A tyrosine on a helix of the target, a DUF3781 domain-containing protein from an unclassified Spiroplasma, offers its aromatic ring to a nanobody. The rest of that helix lies largely against the nanobody's framework, while the CDR3 loop reaches toward a nearby strand.

Target sequence: MSFYQKNEYNLSTHSYYRIKQRLNLNVSDLELRGKVNEIISRSTYSWETKKDLYIQSNINEIYFVIDKASKLIVTATKISYSKQLEILENEK

Starting nanobody: QVQLVETGGGLVQAGGSLRLSCAASGNPFDIEVNGWFRQAPGKQRELVAAISSGGNPDYADSVKGRFTISRDNTKGSVYLQMNSLKPEDTAVYYCAALDSPRRRTGKLYWGRGTQVTVSS

Co-folded model of the target and the binder:
């Protein structure tokens, strides 16, 4: 369990649709926050930049992208290994 | 600490092949992702290929089908097989390794680069 799994995260208003669509979640908007935090609690891989935290959902190779300051999930998106390296290379 | 050393660069005619190797010296904890980047004169450094510790490769569109990244888990070596080389592949090629222990924070290590020159 990663250190980030102790936190409970809120979703940004525009991330609800993206999360439901990309993770193929069949839950109500009311249930979505709880379901997402359950998925995060079981995550086996994460990494970070100065501003953002990337938590693998283990569903369809999708990462939750979290703004570290607000603890807000701003999107969920597929991040390839090549994109991960590009993000980290640009962090310099 | 960890140093990456690329070998296998050189001068090759268009249509030829080269195999780049990347060896790590030092004591990396747990390399999660390996990659190859390249930088041509006057251009930004760009990702060429990446491979996970589980052997799953990913490629830039410009090299897909021509280049193959592989990893030898027993030696900890990473390779880039470069076939059907074109003059636009001319660049300094850099090996990268993400040493990402299961504590969330990884460190990205870089080699010094090896020159690949493809003549027409």
């Amino acid at each position: 369990m990663s250190f980030y799994q102790k936190n409970e995260y809120n979703l940004s208003t525009h991330s609800y649709y993206r999360i439901k669509q990309r993770l193929n979640l069949n839950v109500s908007d009311l249930e979505l926050r709880g379901k997402v935090n359950e998925i995060i609690s079981r995550s086996t891989y994460s990494w970070e930049t100065k501003k953002d935290l990337y938590i693998q959902s283990n569903i369809n190779e999708i990462y939750f992208v979290i703004d570290k300051a607000s603890k807000l999930i701003v999107t969920a998106t597929k991040i390839s290994y090549s994109k991960q390296l590009e993000i980290l290379e640009n962090e310099k | 600490q960890v140093q990456l050393v690329e070998t296998g660069g050189g001068l090759v005619q268009a249509g030829g092949s080269l195999r780049l190797s990347c060896a790590a010296s030092g004591n990396p904890f747990d390399i999660e992702v390996n990659g190859w980047f390249r930088q041509a004169p006057g251009k930004q450094r760009e990702l060429v290929a990446a491979i996970s510790s589980g052997g799953n490769p990913d490629y830039a569109d410009s090299v897909k089908g021509r280049f193959t990244i592989s990893r030898d888990n027993t030696k900890g070596s990473v390779y880039l097989q470069m076939n059907s080389l074109k003059p636009e592949d001319t660049a300094v090629y850099y090996c990268a390794a993400l040493d990402s222990p299961r504590r969330r924070t990884g460190k990205l290590y870089w080699g010094r680069g090896t020159q690949v020159t493809v003549s027409s």

All structures and binding outcomes here are computed predictions, not measurements. Residues are numbered sequentially along each chain, not by an antibody scheme, which makes that tyrosine Tyr81. Every substitution is in the nanobody and is made on the best design so far.

## Asparagine 34 to lysine

Asn34, in CDR1, only grazes the target's Leu85. Is a lysine mutant predicted to bind worse than the starting design?

Result: Yes, it is predicted to be worse and is dropped. Lys34 finds no stable partner, and target Leu85 loses the nanobody's Val33 while gaining its Leu98. The long, charged side chain may disturb nearby packing.

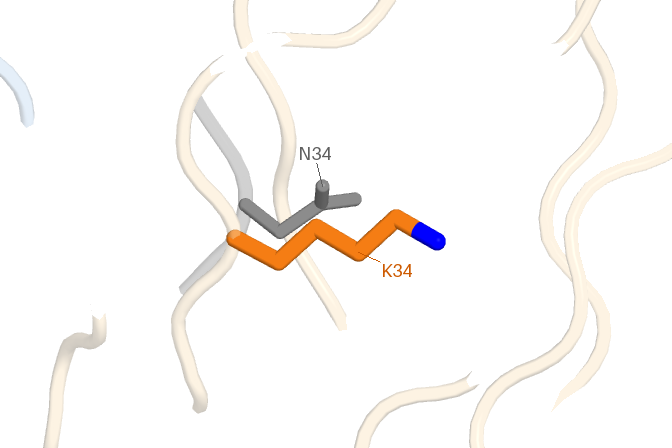
Asparagine 34 to lysine, with the old side chain gray and the new one orange; target residues, blue in other close-ups, are too distant to appear. Dashes in these pictures mark polar contacts in a single prediction; the text goes by what most predictions agree on, which may be fewer bonds.

## Leucine 98 to asparagine

Leu98, in CDR3, rests against the target's Leu88. Does asparagine make the nanobody less sticky?

Result: No, predicted stickiness is about equal, and leucine stays. Asn98 still touches target Leu88 and hydrogen-bonds to Tyr45 and Gln84. Those bonds may only repay the cost of taking an amide out of water.

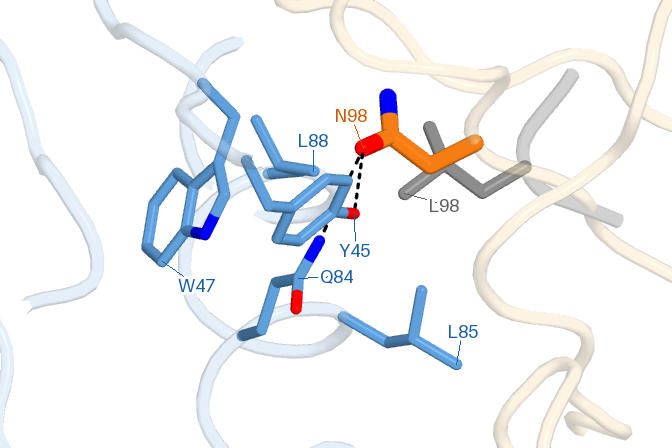
Leucine 98 to asparagine, with target Tyr45, Trp47, Gln84, Leu85 and Leu88.

## Aspartate 58 to asparagine

Asp58, in CDR2, hydrogen-bonds to the target's Ser80 and Ser82. How does asparagine alter recognition?

Result: Predicted recognition worsens, so the substitution is discarded. The mutant has no reliably modelled binding position. Since asparagine is similar in size but neutral, the negative charge probably matters.

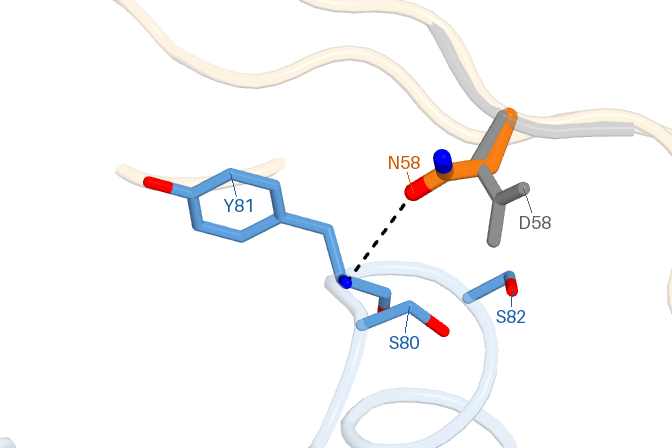
Aspartate 58 to asparagine, with target Ser80, Tyr81 and Ser82.

## Glycine 35 to glutamate

Gly35, in CDR1, brushes the target's Leu85. If glutamate here were the only difference, would binding remain the same?

Result: No, predicted binding falls sharply, and glycine stays. The complex becomes uncertain, but a plausible cause is a charged side chain crowding the hydrophobic patch around target Leu85.

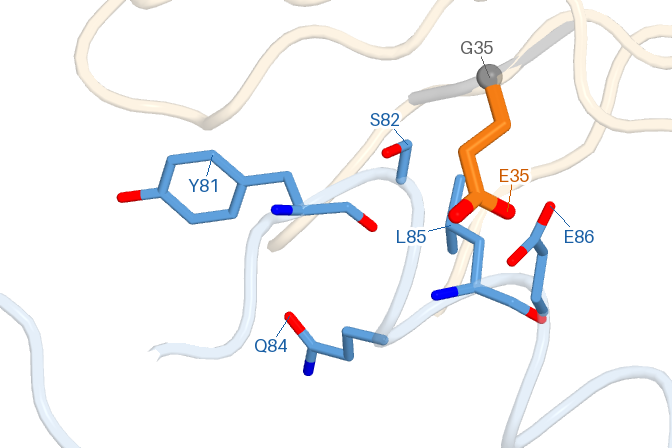
Glycine 35 to glutamate, overlaid on the earlier design's pose, with target Tyr81, Ser82, Gln84, Leu85 and Glu86.

## Aspartate 58 to glutamate

Asp58 meets target Ser80 and Ser82 where the helix begins. Does glutamate, one carbon longer, improve complementarity?

Result: Yes, predicted binding improves greatly, making this the best design so far. Glu58 hydrogen-bonds to the backbone of target Tyr81 and Ser82, also bonds to the serine's side chain, and leans on the tyrosine. In CDR3, Leu98 gains contact with target Trp47, and Thr105 with target Tyr4 and Ser46.

The first turn of a helix exposes backbone NH groups that suit a negative charge. The extra reach probably lets the carboxylate cap them.

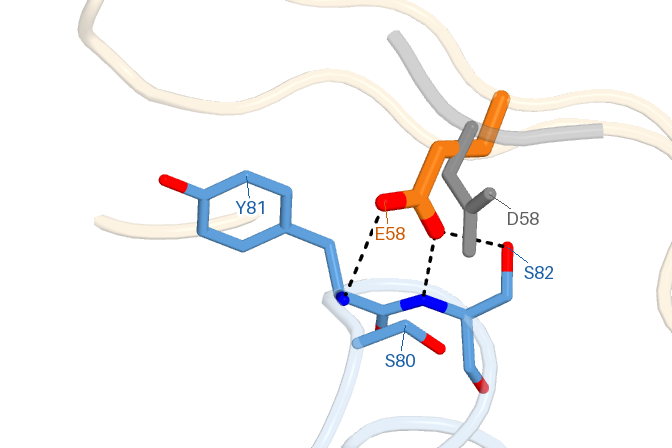
Aspartate 58 to glutamate, with target Ser80, Tyr81 and Ser82.

## Valine 33 to isoleucine

Val33, in CDR1, sits against target Tyr81 and Leu85. Does isoleucine do anything to binding at all?

Result: Not really; it is predicted to be neutral, and valine stays. Ile33 keeps those contacts and adds target Gln84, suggesting room for another carbon but little reward for it.

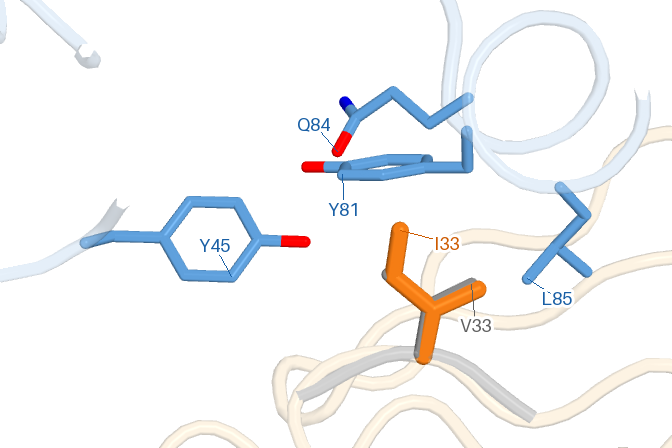
Valine 33 to isoleucine, with target Tyr45, Tyr81, Gln84 and Leu85.

## Asparagine 34 to threonine

Asn34 has only a glancing contact with target Leu85. Is a threonine mutant worse at binding than the best design so far?

Result: No, it is predicted to be about equivalent and is not kept. Thr34 is just as marginal to the interface. A compact, neutral residue seems easier to accommodate here than lysine.

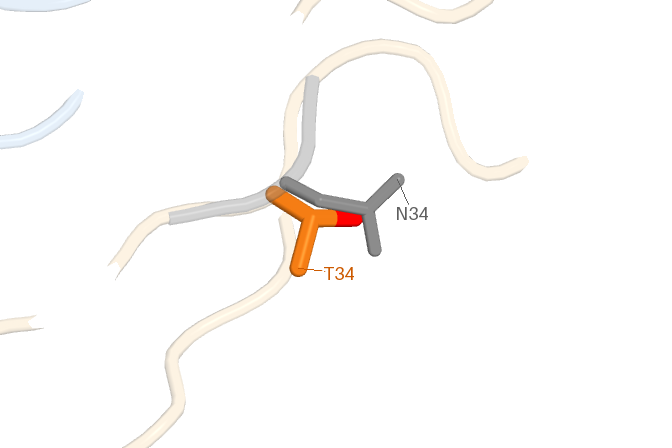
Asparagine 34 to threonine, with no target residue near enough to show.

## Glutamate 58 to serine

Glu58 bonds to the backbone of target Tyr81 and Ser82. With serine instead, does the nanobody become less sticky?

Result: Yes, it is predicted to be far less sticky, so glutamate stays. No dependable binding arrangement emerges. Short and uncharged, serine probably cannot cap the helix as glutamate does.

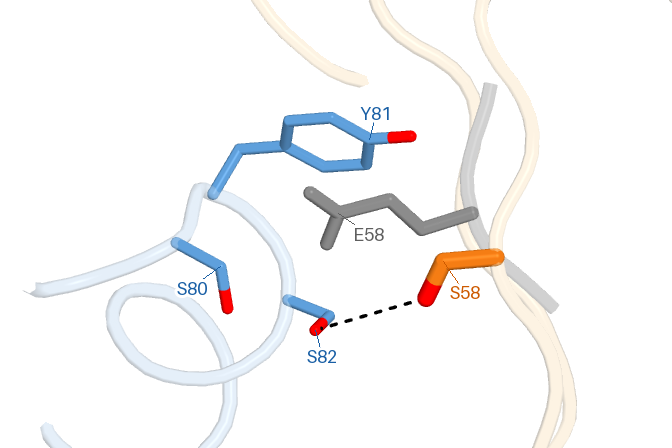
Glutamate 58 to serine, with target Ser80, Tyr81 and Ser82.

## Alanine 50 to glycine

Ala50, in CDR2, nestles against target Tyr81. How does removing its methyl group alter recognition?

Result: Predicted recognition becomes much worse, and alanine stays. The mutant cannot be placed on the target with confidence. Glycine may leave a cavity beside the tyrosine or loosen the nanobody's backbone.

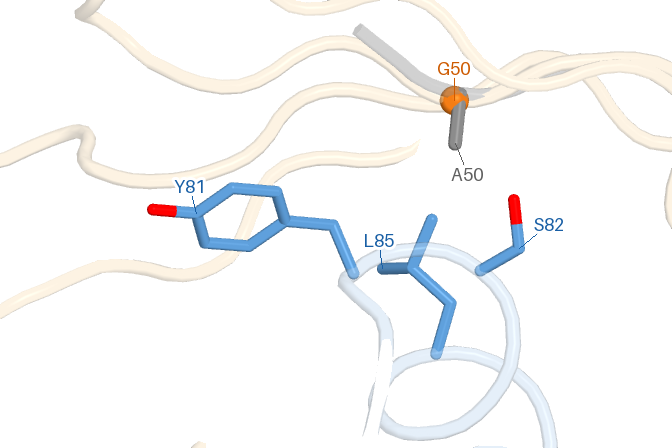
Alanine 50 to glycine, with target Tyr81, Ser82 and Leu85.

## Asparagine 56 to lysine

Asn56, in CDR2, skims target Tyr81. With lysine as the only difference, would binding remain the same?

Result: Yes, predicted binding is about the same, so asparagine stays. Lys56 forms a salt bridge with target Glu61. Water may compete well for both charges at the interface's edge, leaving little net gain.

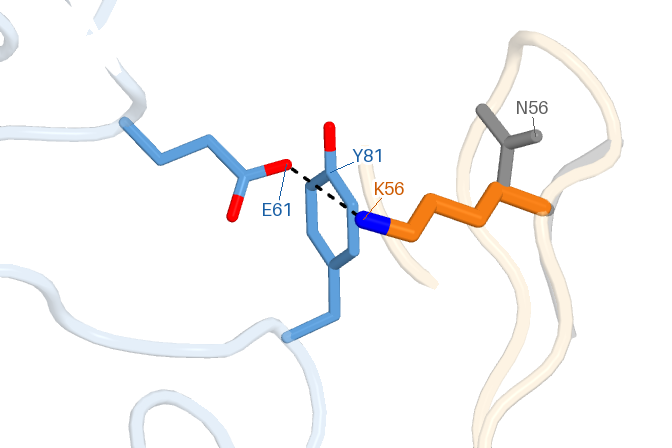
Asparagine 56 to lysine, with target Glu61 and Tyr81.

## Arginine 104 to glycine

In the best design so far, CDR3's Arg104 scarcely reaches target Phe3. Does glycine improve complementarity?

Result: Yes, predicted binding improves, and Gly104 is carried forward alongside Glu58. The glycine only brushes target Phe3 and Ser46, but the loop's other contacts shift. Ser100 gains a hydrogen bond to the backbone of target Thr44, Leu98 reaches target Leu85, and Thr105 leaves target Tyr4. Glycine's flexibility may help CDR3 settle against the target.

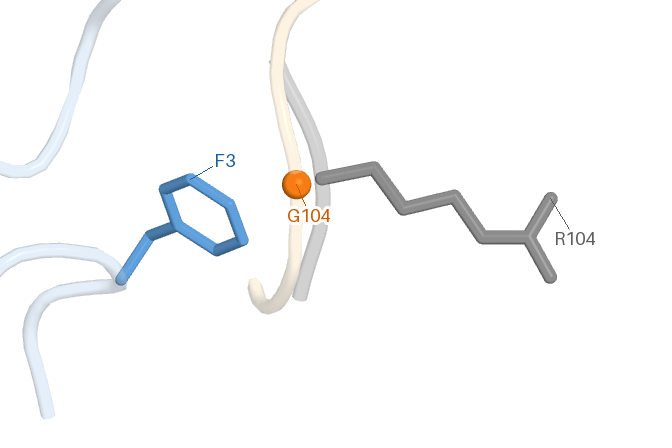
Arginine 104 to glycine, with target Phe3.

## Proline 101 to threonine

Pro101, in CDR3, lightly touches target Thr44. Does threonine have any effect on binding?

Result: Yes, it weakens predicted binding, and proline stays. Thr101 hydrogen-bonds to target Ser46, including backbone to backbone, and lies along Ser46, Trp47 and Glu48. However, the nanobody's Thr105 loses its contacts with those same residues. The new threonine appears to displace it in an unfavorable trade.

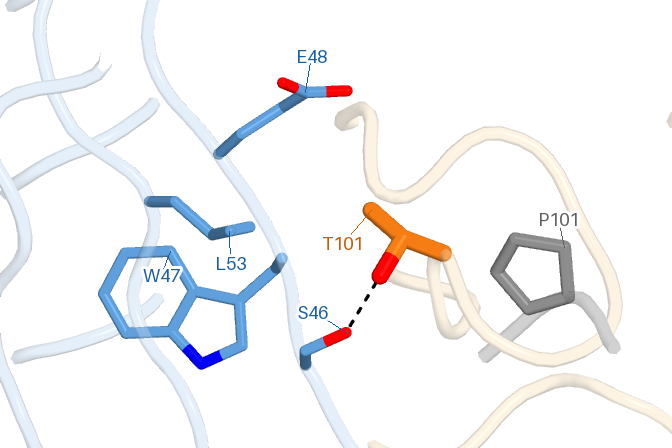
Proline 101 to threonine, with the old binder overlaid on the new pose beside target Ser46, Trp47, Glu48 and Leu53.

## Asparagine 56 to phenylalanine

Asn56 makes only faint contact with target Tyr81. Is a phenylalanine mutant worse at binding?

Result: No, the prediction is about equivalent, and asparagine stays. Phe56 hardly engages the tyrosine either, which fits a peripheral position that tolerates varied chemistry.

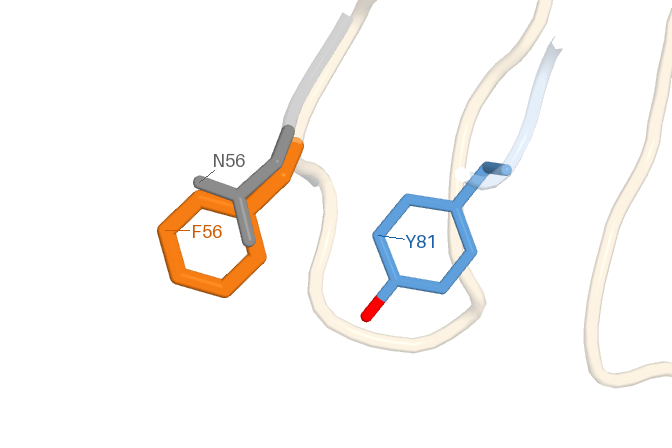
Asparagine 56 to phenylalanine, with target Tyr81.

## Glutamate 32 to alanine

Glu32, in CDR1, lies against target Tyr45. Does trimming it to alanine make the nanobody less sticky?

Result: No, it is predicted to be about as sticky, and the substitution is not kept. Ala32 still touches the tyrosine, so the carboxylate probably contributes little.

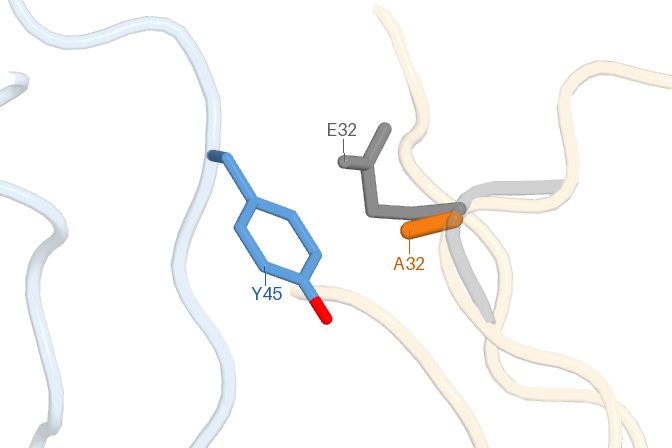
Glutamate 32 to alanine, with target Tyr45.

## Glycine 104 to isoleucine

Gly104 sits just within reach of target Phe3 and Ser46. How does isoleucine alter recognition?

Result: Predicted recognition worsens, so glycine stays. Ile104 makes no lasting target contact. The nanobody's Ser100 moves its hydrogen bond from the backbone of target Thr44 to that of Ser46, while Leu98 loses target Leu85 and Thr105 loses target Ser46. Like arginine, isoleucine may hinder a loop shape that glycine allows.

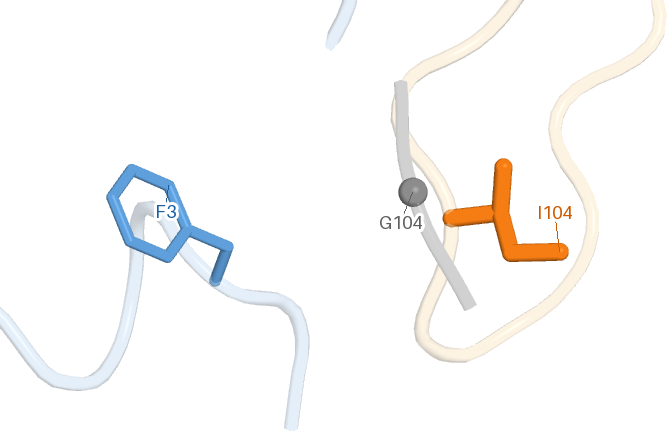
Glycine 104 to isoleucine, with target Phe3.

## Alanine 50 to leucine

Ala50 now contacts both Tyr81 and Ser82 of the target. If leucine here were the only difference, would binding remain the same?

Result: No, predicted binding drops steeply, and alanine stays. Leu50 additionally reaches target Leu85, while the nanobody's Glu32 gains target Tyr81 and its Leu98 gains target Gln84. But nanobody Val33 and Leu47 both lose target Leu85, and Leu47 also loses target Glu86. The added bulk probably pushes the helix out of its seat.

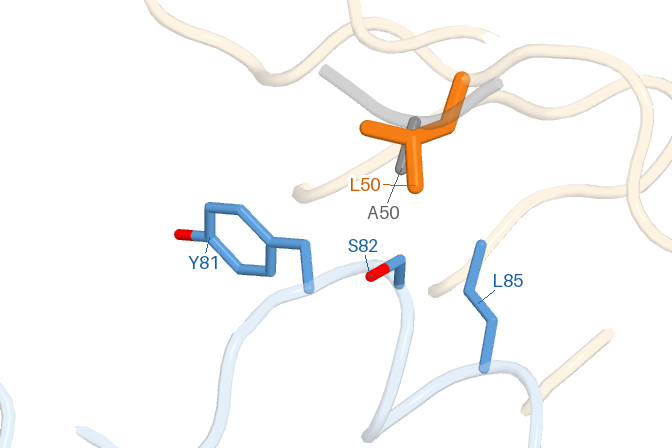
Alanine 50 to leucine, with target Tyr81, Ser82 and Leu85.

## What this target wants

The best design overall combines aspartate 58 to glutamate with arginine 104 to glycine. It is predicted to bind far better than the start, with a confidently modelled interface.

Final nanobody: QVQLVETGGGLVQAGGSLRLSCAASGNPFDIEVNGWFRQAPGKQRELVAAISSGGNPEYADSVKGRFTISRDNTKGSVYLQMNSLKPEDTAVYYCAALDSPRRGTGKLYWGRGTQVTVSS

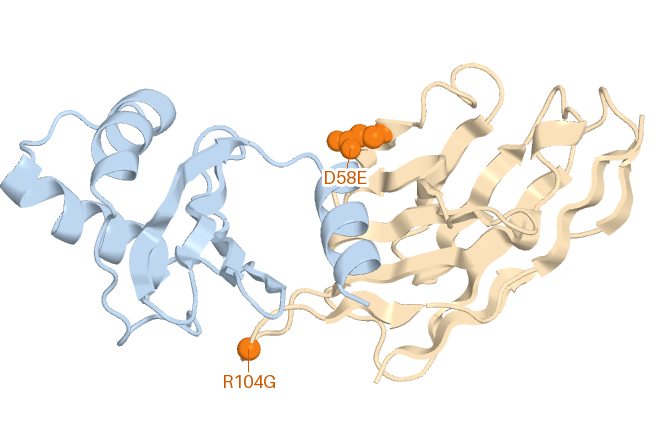
The final complex, with the target pale blue, the nanobody pale orange and the side chains that differ from the start as orange spheres.

The predictions favor glutamate at nanobody position 58, with the charge and reach to meet the backbone where the target's helix begins. Along that helix they favor a close fit: alanine at 50 over either glycine or leucine, and glycine at 35 over glutamate. The nanobody's Val33, Phe37 and Leu47 surround target Leu85, and its Arg45 forms a salt bridge with target Glu89, though the framework residues are untested here.

In CDR3, the predictions favor proline at 101 and glycine at 104, apparently for loop shape. With them, Ser100 bonds to the backbone of target Thr44, Gly106 to that of target Ser46, and Thr105 to target Glu48, while Leu98 spans the target's strand and helix.

They argue against asparagine or serine at nanobody position 58, lysine at 34, and bulk at 35, 50 or 104. Positions 32, 33, 56 and 98 tolerate the substitutions tried without a predicted gain, even where new contacts appear. An added contact is best weighed against whatever it displaces.